Designing a minibinder for a PPC domain-containing protein

The target is a PPC domain-containing protein from Candidatus Thermoplasmatota.

Target sequence: MFKREGNIVMAKFVEGDVIDNLKDLMQRVGGDSAVILNGIGMLEHARIGYFTGERYMEETLKEPAELVSLQGNIGKHGDTYVVHAHVALACSDHMLRGGHLMGGRVKVVNEIALHLLEELVIERVKEGDLMVMELRKR

Starting binder sequence: GKTVEVDEDASKAEKKAAALAAYEGDPEAQKVIKEEFAILAKNGIDLKGFTSLTLRPNPDPFDPPPLRLSLTR

This is the structural model for those sequences.
């Protein structure tokens, strides 16, 4: 569920994949560009990436982890939303690990704040194996 | 995808061999494993501490391989 106050969107998720949830939120609010102000909660089977210089090396966490930090932005490549976010995750040992967010299922809850961009547009363009940000004004 | 258990202290080459053995008879998986490990080696990425690996569908429609190597500690 979500509520909007001006350009701030506050969302609560209790199920689903975190990436899919963010894309669905953007579709429901009707925006094309947003800043992820913050996200907290818990993920299970979280997948994080490290860019090797050519492609992402992906790690899957086998235990549920506290979502300590979720930050990033959301733009579009054509008609497809592209979520570019990094996370800090803490497992039961309270040690942090993190990286590029590839996915993960909501455990308990995810609480996420977005700022919708009105004048700026985040466009994602393919450059090699990366979706790089291009910025324009409407 | 199939989960391949590996020794956490095994070398990159040993983990690669285990993955290739687990996917014997699957040429597409074999190709992806070889390519992913070549990239890791080229970029000096160490795999110590990882205990398993899996081939997963690649969600990026613009990334050439349809499968991605995912590692677990």
């Amino acid at each position: 569920m979500f509520k909007r106050e001006g350009n701030i969107v506050m969302a609560k998720f209790v199920e689903g994949d975190v990436i899919d949830n963010l894309k669905d939120l953007m579709q429901r609010v009707g925006g094309d560009s947003a800043v992820i102000l913050n996200g907290i909660g818990m993920l299970e089977h979280a997948r994080i990436g490290y860019f090797t210089g050519e492609r992402y090396m992906e790690e899957t966490l086998k235990e549920p982890a506290e979502l300590v930090s979720l930050q990033g932005n959301i733009g579009k490549h054509g008609d497809t939303y592209v979520v570019h976010a990094h996370v800090a995750l803490a497992c039961s040992d309270h040690m942090l690990r993190g990286g590029h967010l590839m996915g993960g299922r909501v455990k308990v809850v995810n609480e996420i704040a977005l700022h919708l961009l009105e004048e700026l547009v985040i466009e994602r363009v393919k450059e090699g194996d990366l979706m790089v940000m291009e910025l324009r004004k409407r | 995808g199939k989960t391949v258990e590996v020794d956490e202290d095994a070398s990159k080459a040993e983990k690669k061999a285990a993955a290739l053995a687990a996917y014997e008879g699957d040429p597409e998986a074999q190709k992806v494993i070889k390519e992913e490990f070549a990239i890791l080696a080229k970029n000096g990425i160490d795999l110590k501490g990882f205990t398993s690996l899996t081939l997963r569908p690649n969600p990026d429609p613009f990334d050439p391989p349809p499968l991605r190597l995912s590692l677990t500690r």

All structures and binding outcomes here are computed predictions, not laboratory measurements.

With the starting binder as the baseline, what does L40K/L47Y/L71Q/R73E do?

Prediction: Computed binding goes down sharply, and the mutant cannot be placed reliably on the target. In the baseline, binder Leu40 in the second helix and Leu71 in the second strand rest against target Met57, which loop residue Leu47 only grazes. Binder Arg73 forms a salt bridge with target Glu59. The edits probably spoil a hydrophobic patch while turning an attraction into a repulsion.

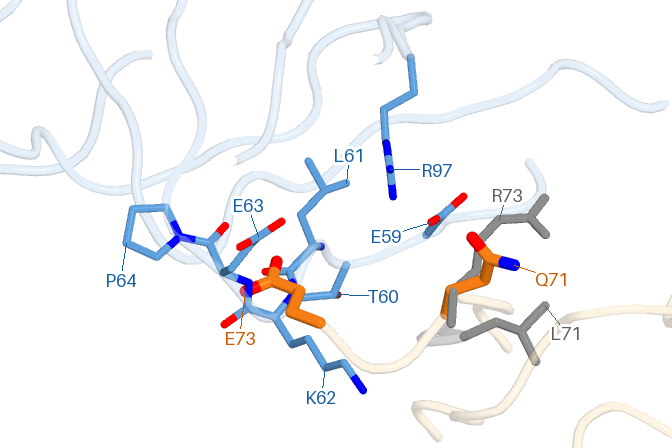
L71Q/R73E is overlaid on the baseline pose near target Glu59, Thr60 and Lys62, with old side chains gray, new ones orange and target residues blue. In every panel, a dashed line is a polar contact in that particular model; the text goes by what most predictions agree on, which may be fewer bonds.

How does F50W/F62Y/L69H/R73Q fare?

Prediction: The predicted effect is strongly negative. The binder's loop residue Phe50 had covered target Met57 and Glu59, its Phe62 had touched target Met131, and its Leu69 had brushed target Glu58. Glutamine cannot keep the salt bridge of binder Arg73, but without a trustworthy model of the mutant complex, the cause stays open.

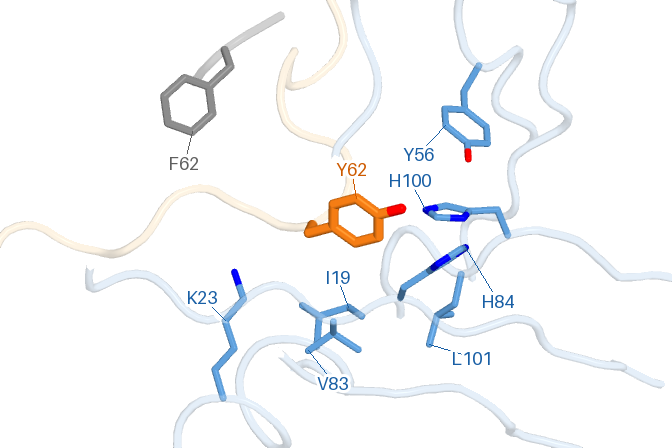
F62Y is overlaid on the baseline pose near target Tyr56, His84 and His100.

What happens with I39V/L40Y, in the binder's second helix?

Prediction: This pair is predicted to be helpful, and it becomes the baseline. Binder Val39 keeps the isoleucine's contacts with target Glu54 and Arg55 and adds Thr52. Binder Tyr40 lies against target Met57, as leucine did, while binder Pro65 loses its packing against target Arg55. Aromatic rings often pair well with methionine sulfur, which may contribute, though neither edit is tested alone.

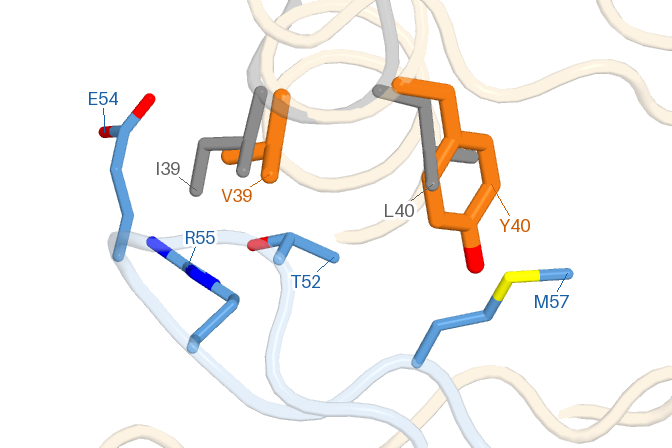
I39V/L40Y is shown with target Thr52, Glu54, Arg55 and Met57.

What about S70T/L71F, in the binder's second strand?

Prediction: Computed binding goes up, and both edits are carried forward. Binder Thr70 retains the serine's hydrogen bonds to target Glu58 and Thr60 and adds a bond to the Thr60 backbone. Binder Phe71 preserves the backbone pairing with those residues and the contact with target Met57. Threonine's preference for strands and a broader ring against methionine may outweigh what is lost: binder Val39 packing against target Arg55, and binder Thr51 hydrogen bonding to target Lys62.

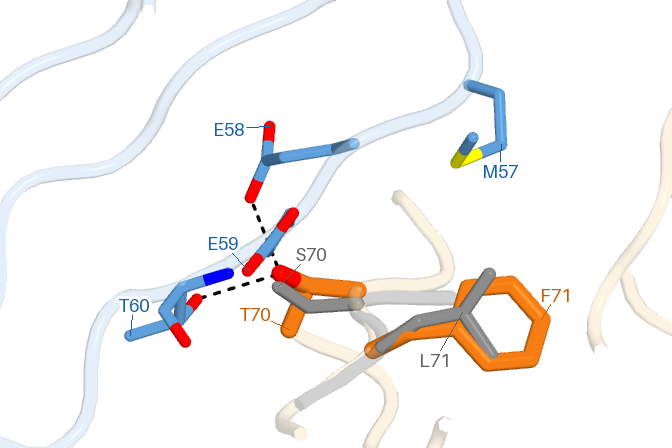
S70T/L71F is shown along target Met57, Glu58, Glu59 and Thr60.

How does Y40I/K42Y/R56S/D63V compare with the baseline?

Prediction: It is predicted to be very damaging, and no dependable complex emerges. The binder gives up the Tyr40 ring on target Met57, along with the salt bridges from its Lys42 to target Glu54 and from its first-strand Arg56 to target Glu58. These losses plausibly add up. Binder Asp63 had only skimmed target Asp129.

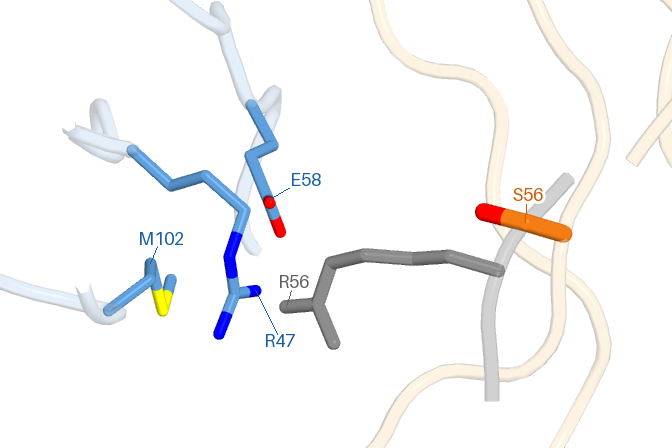
R56S is shown with target Arg47, Glu58 and Met102.

What follows from E35D/K42T/R56K/T72W?

Prediction: The predicted effect is negative. Shortening binder Glu35 exchanges its salt bridge with target Arg55 for a backbone hydrogen bond, and binder Thr42 hardly reaches target Glu54. Binder Lys56 still pairs with target Glu58 but no longer packs against Arg47, whose like charge remains close. Binder Trp72 touches target Thr60 as well as Lys62, apparently too little to compensate.

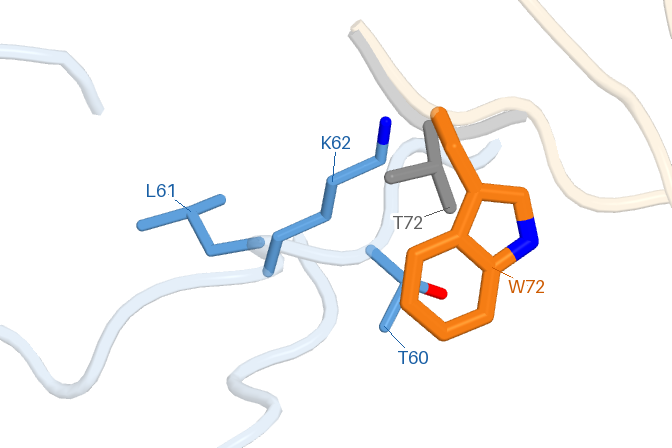
T72W is shown with target Thr60, Leu61 and Lys62.

What does F71H/T72R do on the binder's second strand?

Prediction: Computed binding falls steeply, and the mutant's placement is uncertain. Histidine offers target Met57 a smaller, more polar ring than phenylalanine, and arginine brings positive charge to a position that touched target Lys62. Either could unsettle the strand pairing.

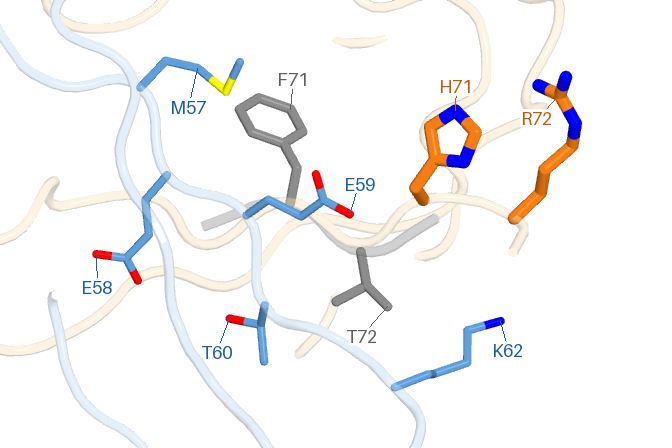
F71H/T72R is overlaid on the baseline pose beside target Met57, Thr60 and Lys62.

How does the binder respond to E36Y/L69P/T70I/R73E?

Prediction: The combination is predicted to be severely harmful, with no reliable bound arrangement. It removes the salt bridges from binder Glu36 to target Arg55 and from binder Arg73 to target Glu59. Isoleucine lacks the hydrogen-bonding hydroxyl of binder Thr70, and proline next door probably distorts the strand.

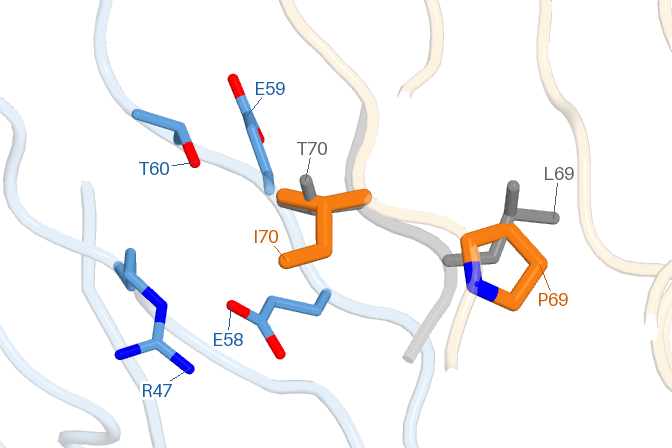
L69P/T70I is shown with target Arg47, Glu58, Glu59 and Thr60.

Where does E35D/F71I leave the design?

Prediction: Computed binding goes far down. Binder Asp35 loses the salt bridge to target Arg55. Binder Ile71 keeps the backbone pairing and touches target Met57 and Glu59, so the contacts do not readily explain so large a drop. E35D also appeared in a mutant that suffered less, hinting that position 71 needs the shape of its side chain as well as its hydrophobicity.

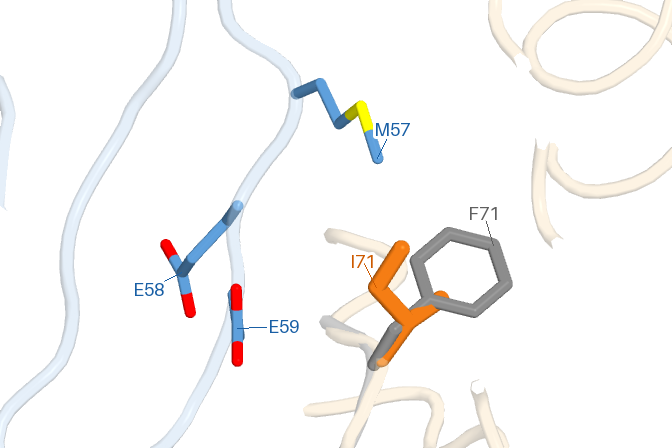
F71I is shown with target Met57, Glu58 and Glu59.

What is the effect of D60G/F71Q?

Prediction: The predicted effect is heavily negative, and the complex cannot be modelled with confidence. Binder Asp60 has no persistent target contact in the baseline, although glycine could loosen its loop. The more direct suspect is a polar glutamine replacing the ring against target Met57.

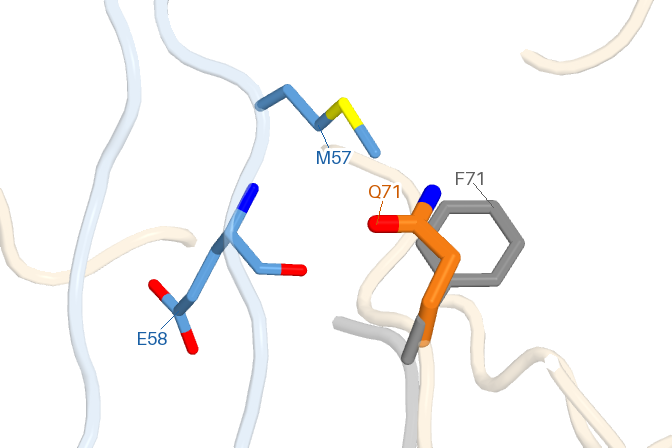
F71Q is shown with target Met57 and Glu58.

How do the loop edits I45A/F50K turn out?

Prediction: They are predicted to be highly damaging. Binder Ile45 spanned target Tyr50, Thr52 and Met57, whereas alanine reaches only Met57. Binder Lys50 gains a salt bridge to target Glu59 but abandons the phenylalanine's packing on Met57 and Glu59. Binder Leu47 now meets target Met57, and binder Val39 leaves target Thr52. A new charge pair seems a poor substitute for this nonpolar cover.

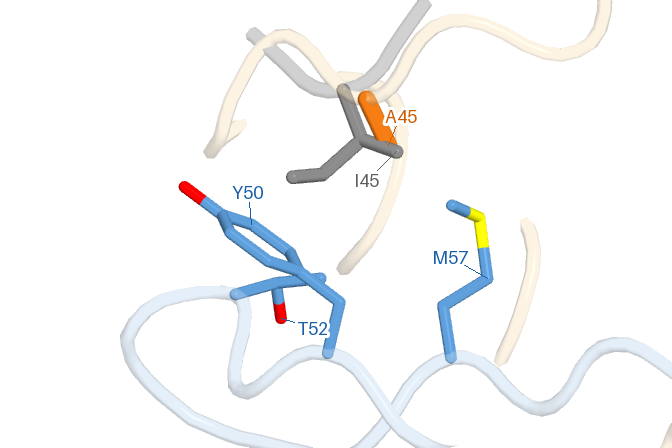
I45A is shown with target Tyr50, Thr52 and Met57.

What comes of N43H/P65Y/R68T/T70V?

Prediction: Computed binding goes down. Binder His43 extends the asparagine's contacts with target Thr52 and Glu54. Binder Tyr65, Thr68 and Glu36 all engage target Arg55, and binder Asp60 reaches target His100 and Met102. However, binder Arg68's contacts with target Tyr56, Glu58 and Met102 disappear, and binder Val70 loses the threonine's hydrogen bonds to target Glu58 and Thr60. Those strand losses may outweigh the additions.

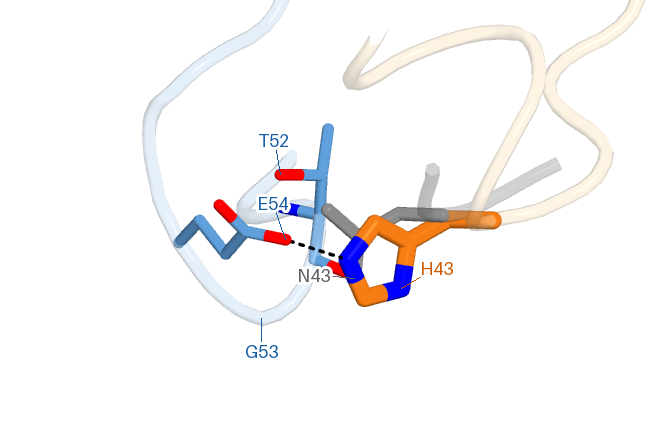
N43H is shown with target Thr52, Gly53 and Glu54.

What does K42R/N43A change?

Prediction: The pair is predicted to be tolerated, with about the same computed binding, and the baseline stays. Binder Arg42 maintains the salt bridge to target Glu54. Binder Ala43 loses the asparagine's hydrogen bond to that residue and scarcely meets target Thr52. This suggests that the asparagine is dispensable, unless arginine masks its loss.

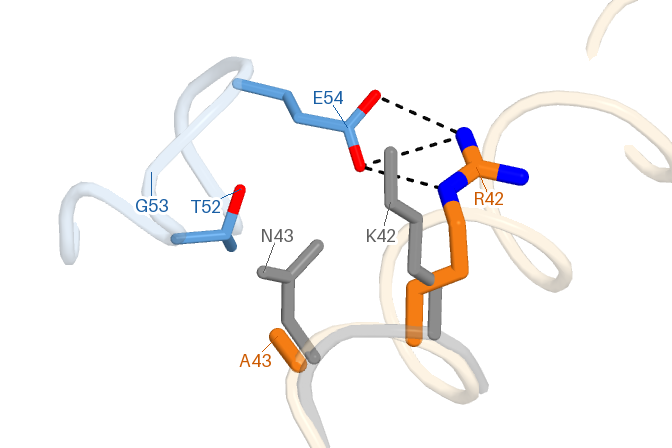
K42R/N43A is shown with target Thr52, Gly53 and Glu54.

How does T70Q/F71R perform?

Prediction: It is predicted to be very harmful, and no convincing pose is found. Glutamine may be too long to reproduce binder Thr70's hydrogen bonds with target Glu58 and Thr60. Arginine places a charge where binder Phe71 lay against the nonpolar target Met57.

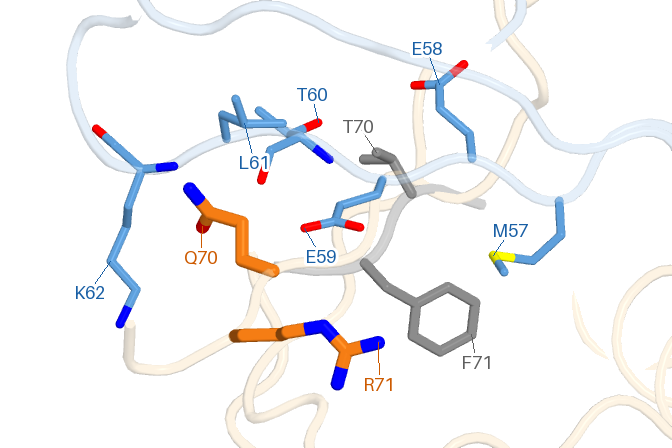
T70Q/F71R is overlaid on the baseline pose along target Met57 through Lys62.

And what of Y40F/F71R?

Prediction: Computed binding drops greatly, leaving the bound geometry unresolved. Both binder positions contact target Met57 in the baseline. Because Y40F keeps the ring and removes only a hydroxyl, the arginine shared with the previous mutant is the likelier cause.

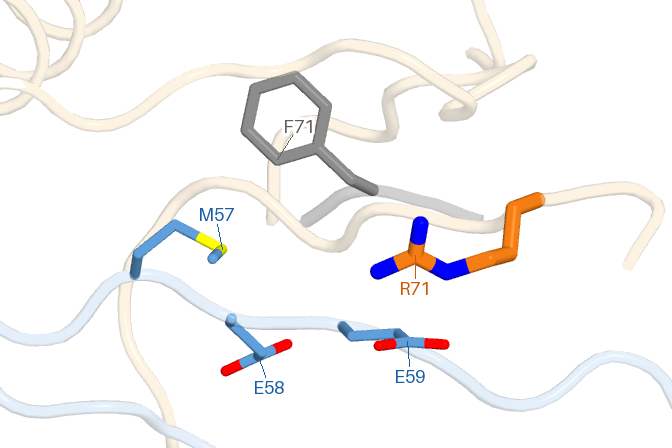
F71R is overlaid on the baseline pose near target Met57, Glu58 and Glu59.

What happens when the binder's loops receive I45S/F62W?

Prediction: The predicted effect is markedly negative. Binder Trp62 keeps the contact with target Met131 and adds Thr80, Val82 and a backbone hydrogen bond to Lys126. Binder Ser45, however, loses target Tyr50 and Thr52 and only grazes Met57. Although binder Leu47 settles against that methionine, binder Val39 leaves target Thr52 and binder Asn43 loses its bond to target Glu54. As with alanine, shrinking position 45 appears to disturb the neighboring helix's contacts.

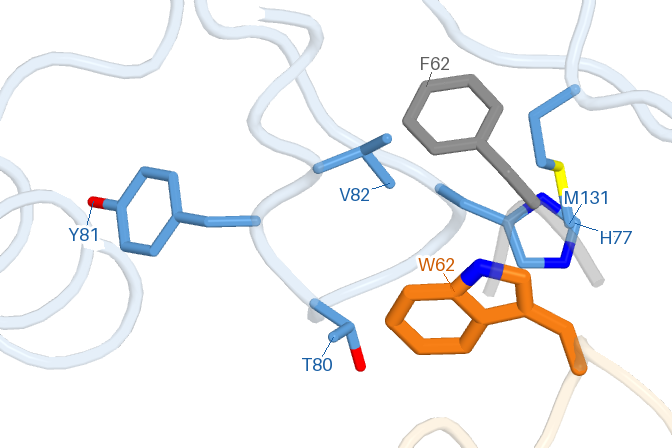
F62W is shown near target Thr80, Val82 and Met131, with the baseline binder overlaid on the mutant's pose.

How does F50W/P61G/F62R/F71E fare?

Prediction: This mutant is predicted to be deeply damaging and has no credible bound model. Binder Phe50 and Phe71 had both touched target Met57, and binder Phe62 had touched target Met131. Binder Pro61 had no lasting contact. Glutamate at position 71 looks especially unsuitable beside the methionine and the acidic target Glu58 and Glu59, but the edits cannot be separated.

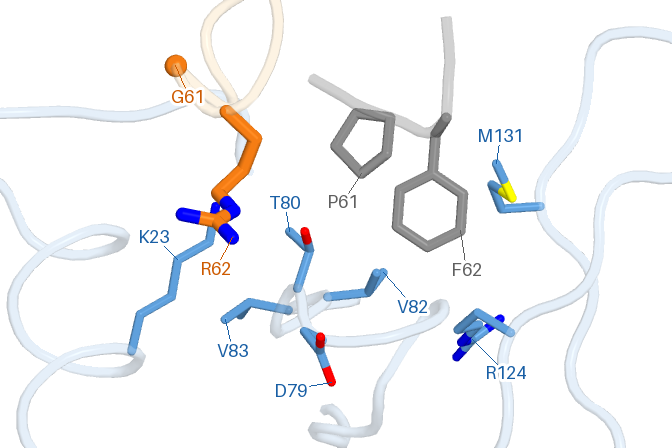
P61G/F62R is overlaid on the baseline pose near target Val82, Arg124 and Met131.

What does Q30V/P59D/P65Y/R68T do?

Prediction: The set is predicted to be advantageous and becomes the baseline. In the binder's loop, Asp59 forms a salt bridge with target Arg47 where proline made no steady contact, and Tyr65 lies against target Arg55, which proline only brushed. Binder Thr68 hydrogen bonds to that same Arg55, giving up the old contacts with target Tyr56, Glu58 and Met102. Binder Glu36 also packs against target Arg55, and binder Asp60 bonds to target His100 and touches Met102. Binder position 30 has no steady contact before or after.

P65Y/R68T made the same new contacts in an earlier mutant that lost ground. The difference could lie in gaining Asp59 or keeping Thr70 on the binder, though positions 30 and 43 differ too.

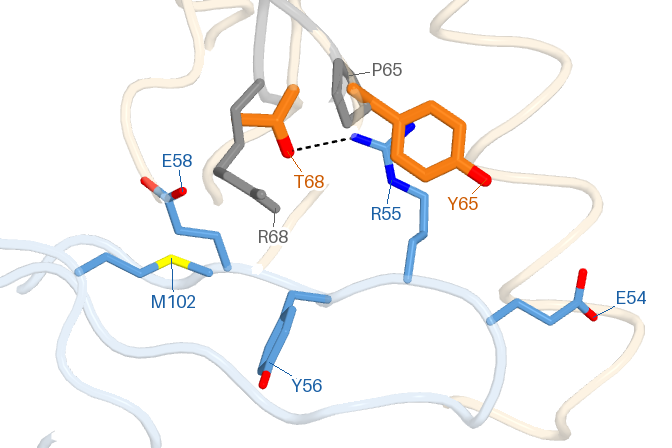
P65Y/R68T is shown with target Arg55, Tyr56, Glu58 and Met102.

What results from E36P/Y40R/R56H/D60K?

Prediction: Computed binding goes down a long way, and the pose is unreliable. Proline removes binder Glu36's salt bridge to target Arg55 and may kink the helix, while arginine replaces a ring on target Met57. Lysine is unlikely to mimic binder Asp60 at target His100 and Met102. R56H might ease repulsion with target Arg47, but any such benefit is hidden.

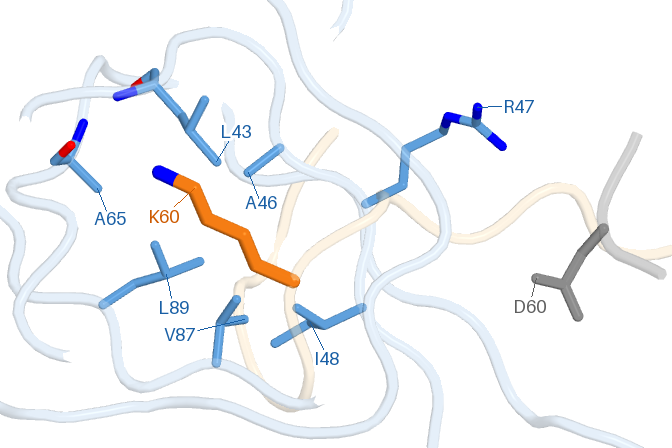
D60K is overlaid on the baseline pose, with target residues including Ala46, Arg47 and Ile48.

The best design overall carries Q30V/I39V/L40Y/P59D/P65Y/R68T/S70T/L71F. Its predicted binding is far better than that of the starting binder, and its interface is modelled with confidence.

Final binder sequence: GKTVEVDEDASKAEKKAAALAAYEGDPEAVKVIKEEFAVYAKNGIDLKGFTSLTLRPNDDPFDPYPLTLTFTR

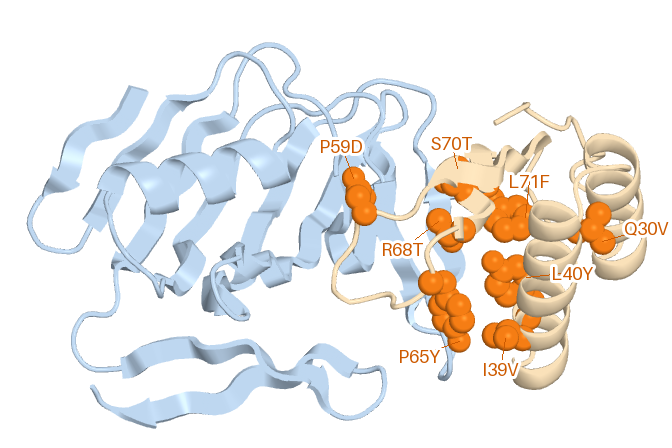
The final complex is shown with the target pale blue, the binder pale orange and the side chains that differ from the start as orange spheres.

The predictions favor a binder that surrounds target Met57 with hydrophobic side chains, here the rings of Tyr40, Phe50 and Phe71. Beside them, a bulky nonpolar residue such as binder Ile45 should cover target Tyr50 and Thr52, with binder Val39 against target Thr52 and Glu54. They also favor a strand whose backbone pairs with target Glu58 and Thr60, supported by a small hydroxyl-bearing side chain at binder position 70.

Around this core, the favored design matches charges: binder Glu36 and Asp63 with target Arg55, binder Asp59 with target Arg47, binder Lys42 (or arginine) with target Glu54, and binder Arg73 with target Glu59. Its loop sets Tyr65 against target Arg55 and Asp60 against target His100 and Met102, while its Phe62 nestles among target Tyr56, Val82, His84, His100, Arg124 and Met131.

Since every mutant combines edits, these individual preferences remain inferences. With that caution, the predictions argue against polar, charged or beta-branched residues at binder position 71, small ones at 45, charge reversal at 73, and proline in the contacting helix or strand. They favor adding contacts at the rim only while the hydrophobic cover and the strand's hydrogen bonds stay intact.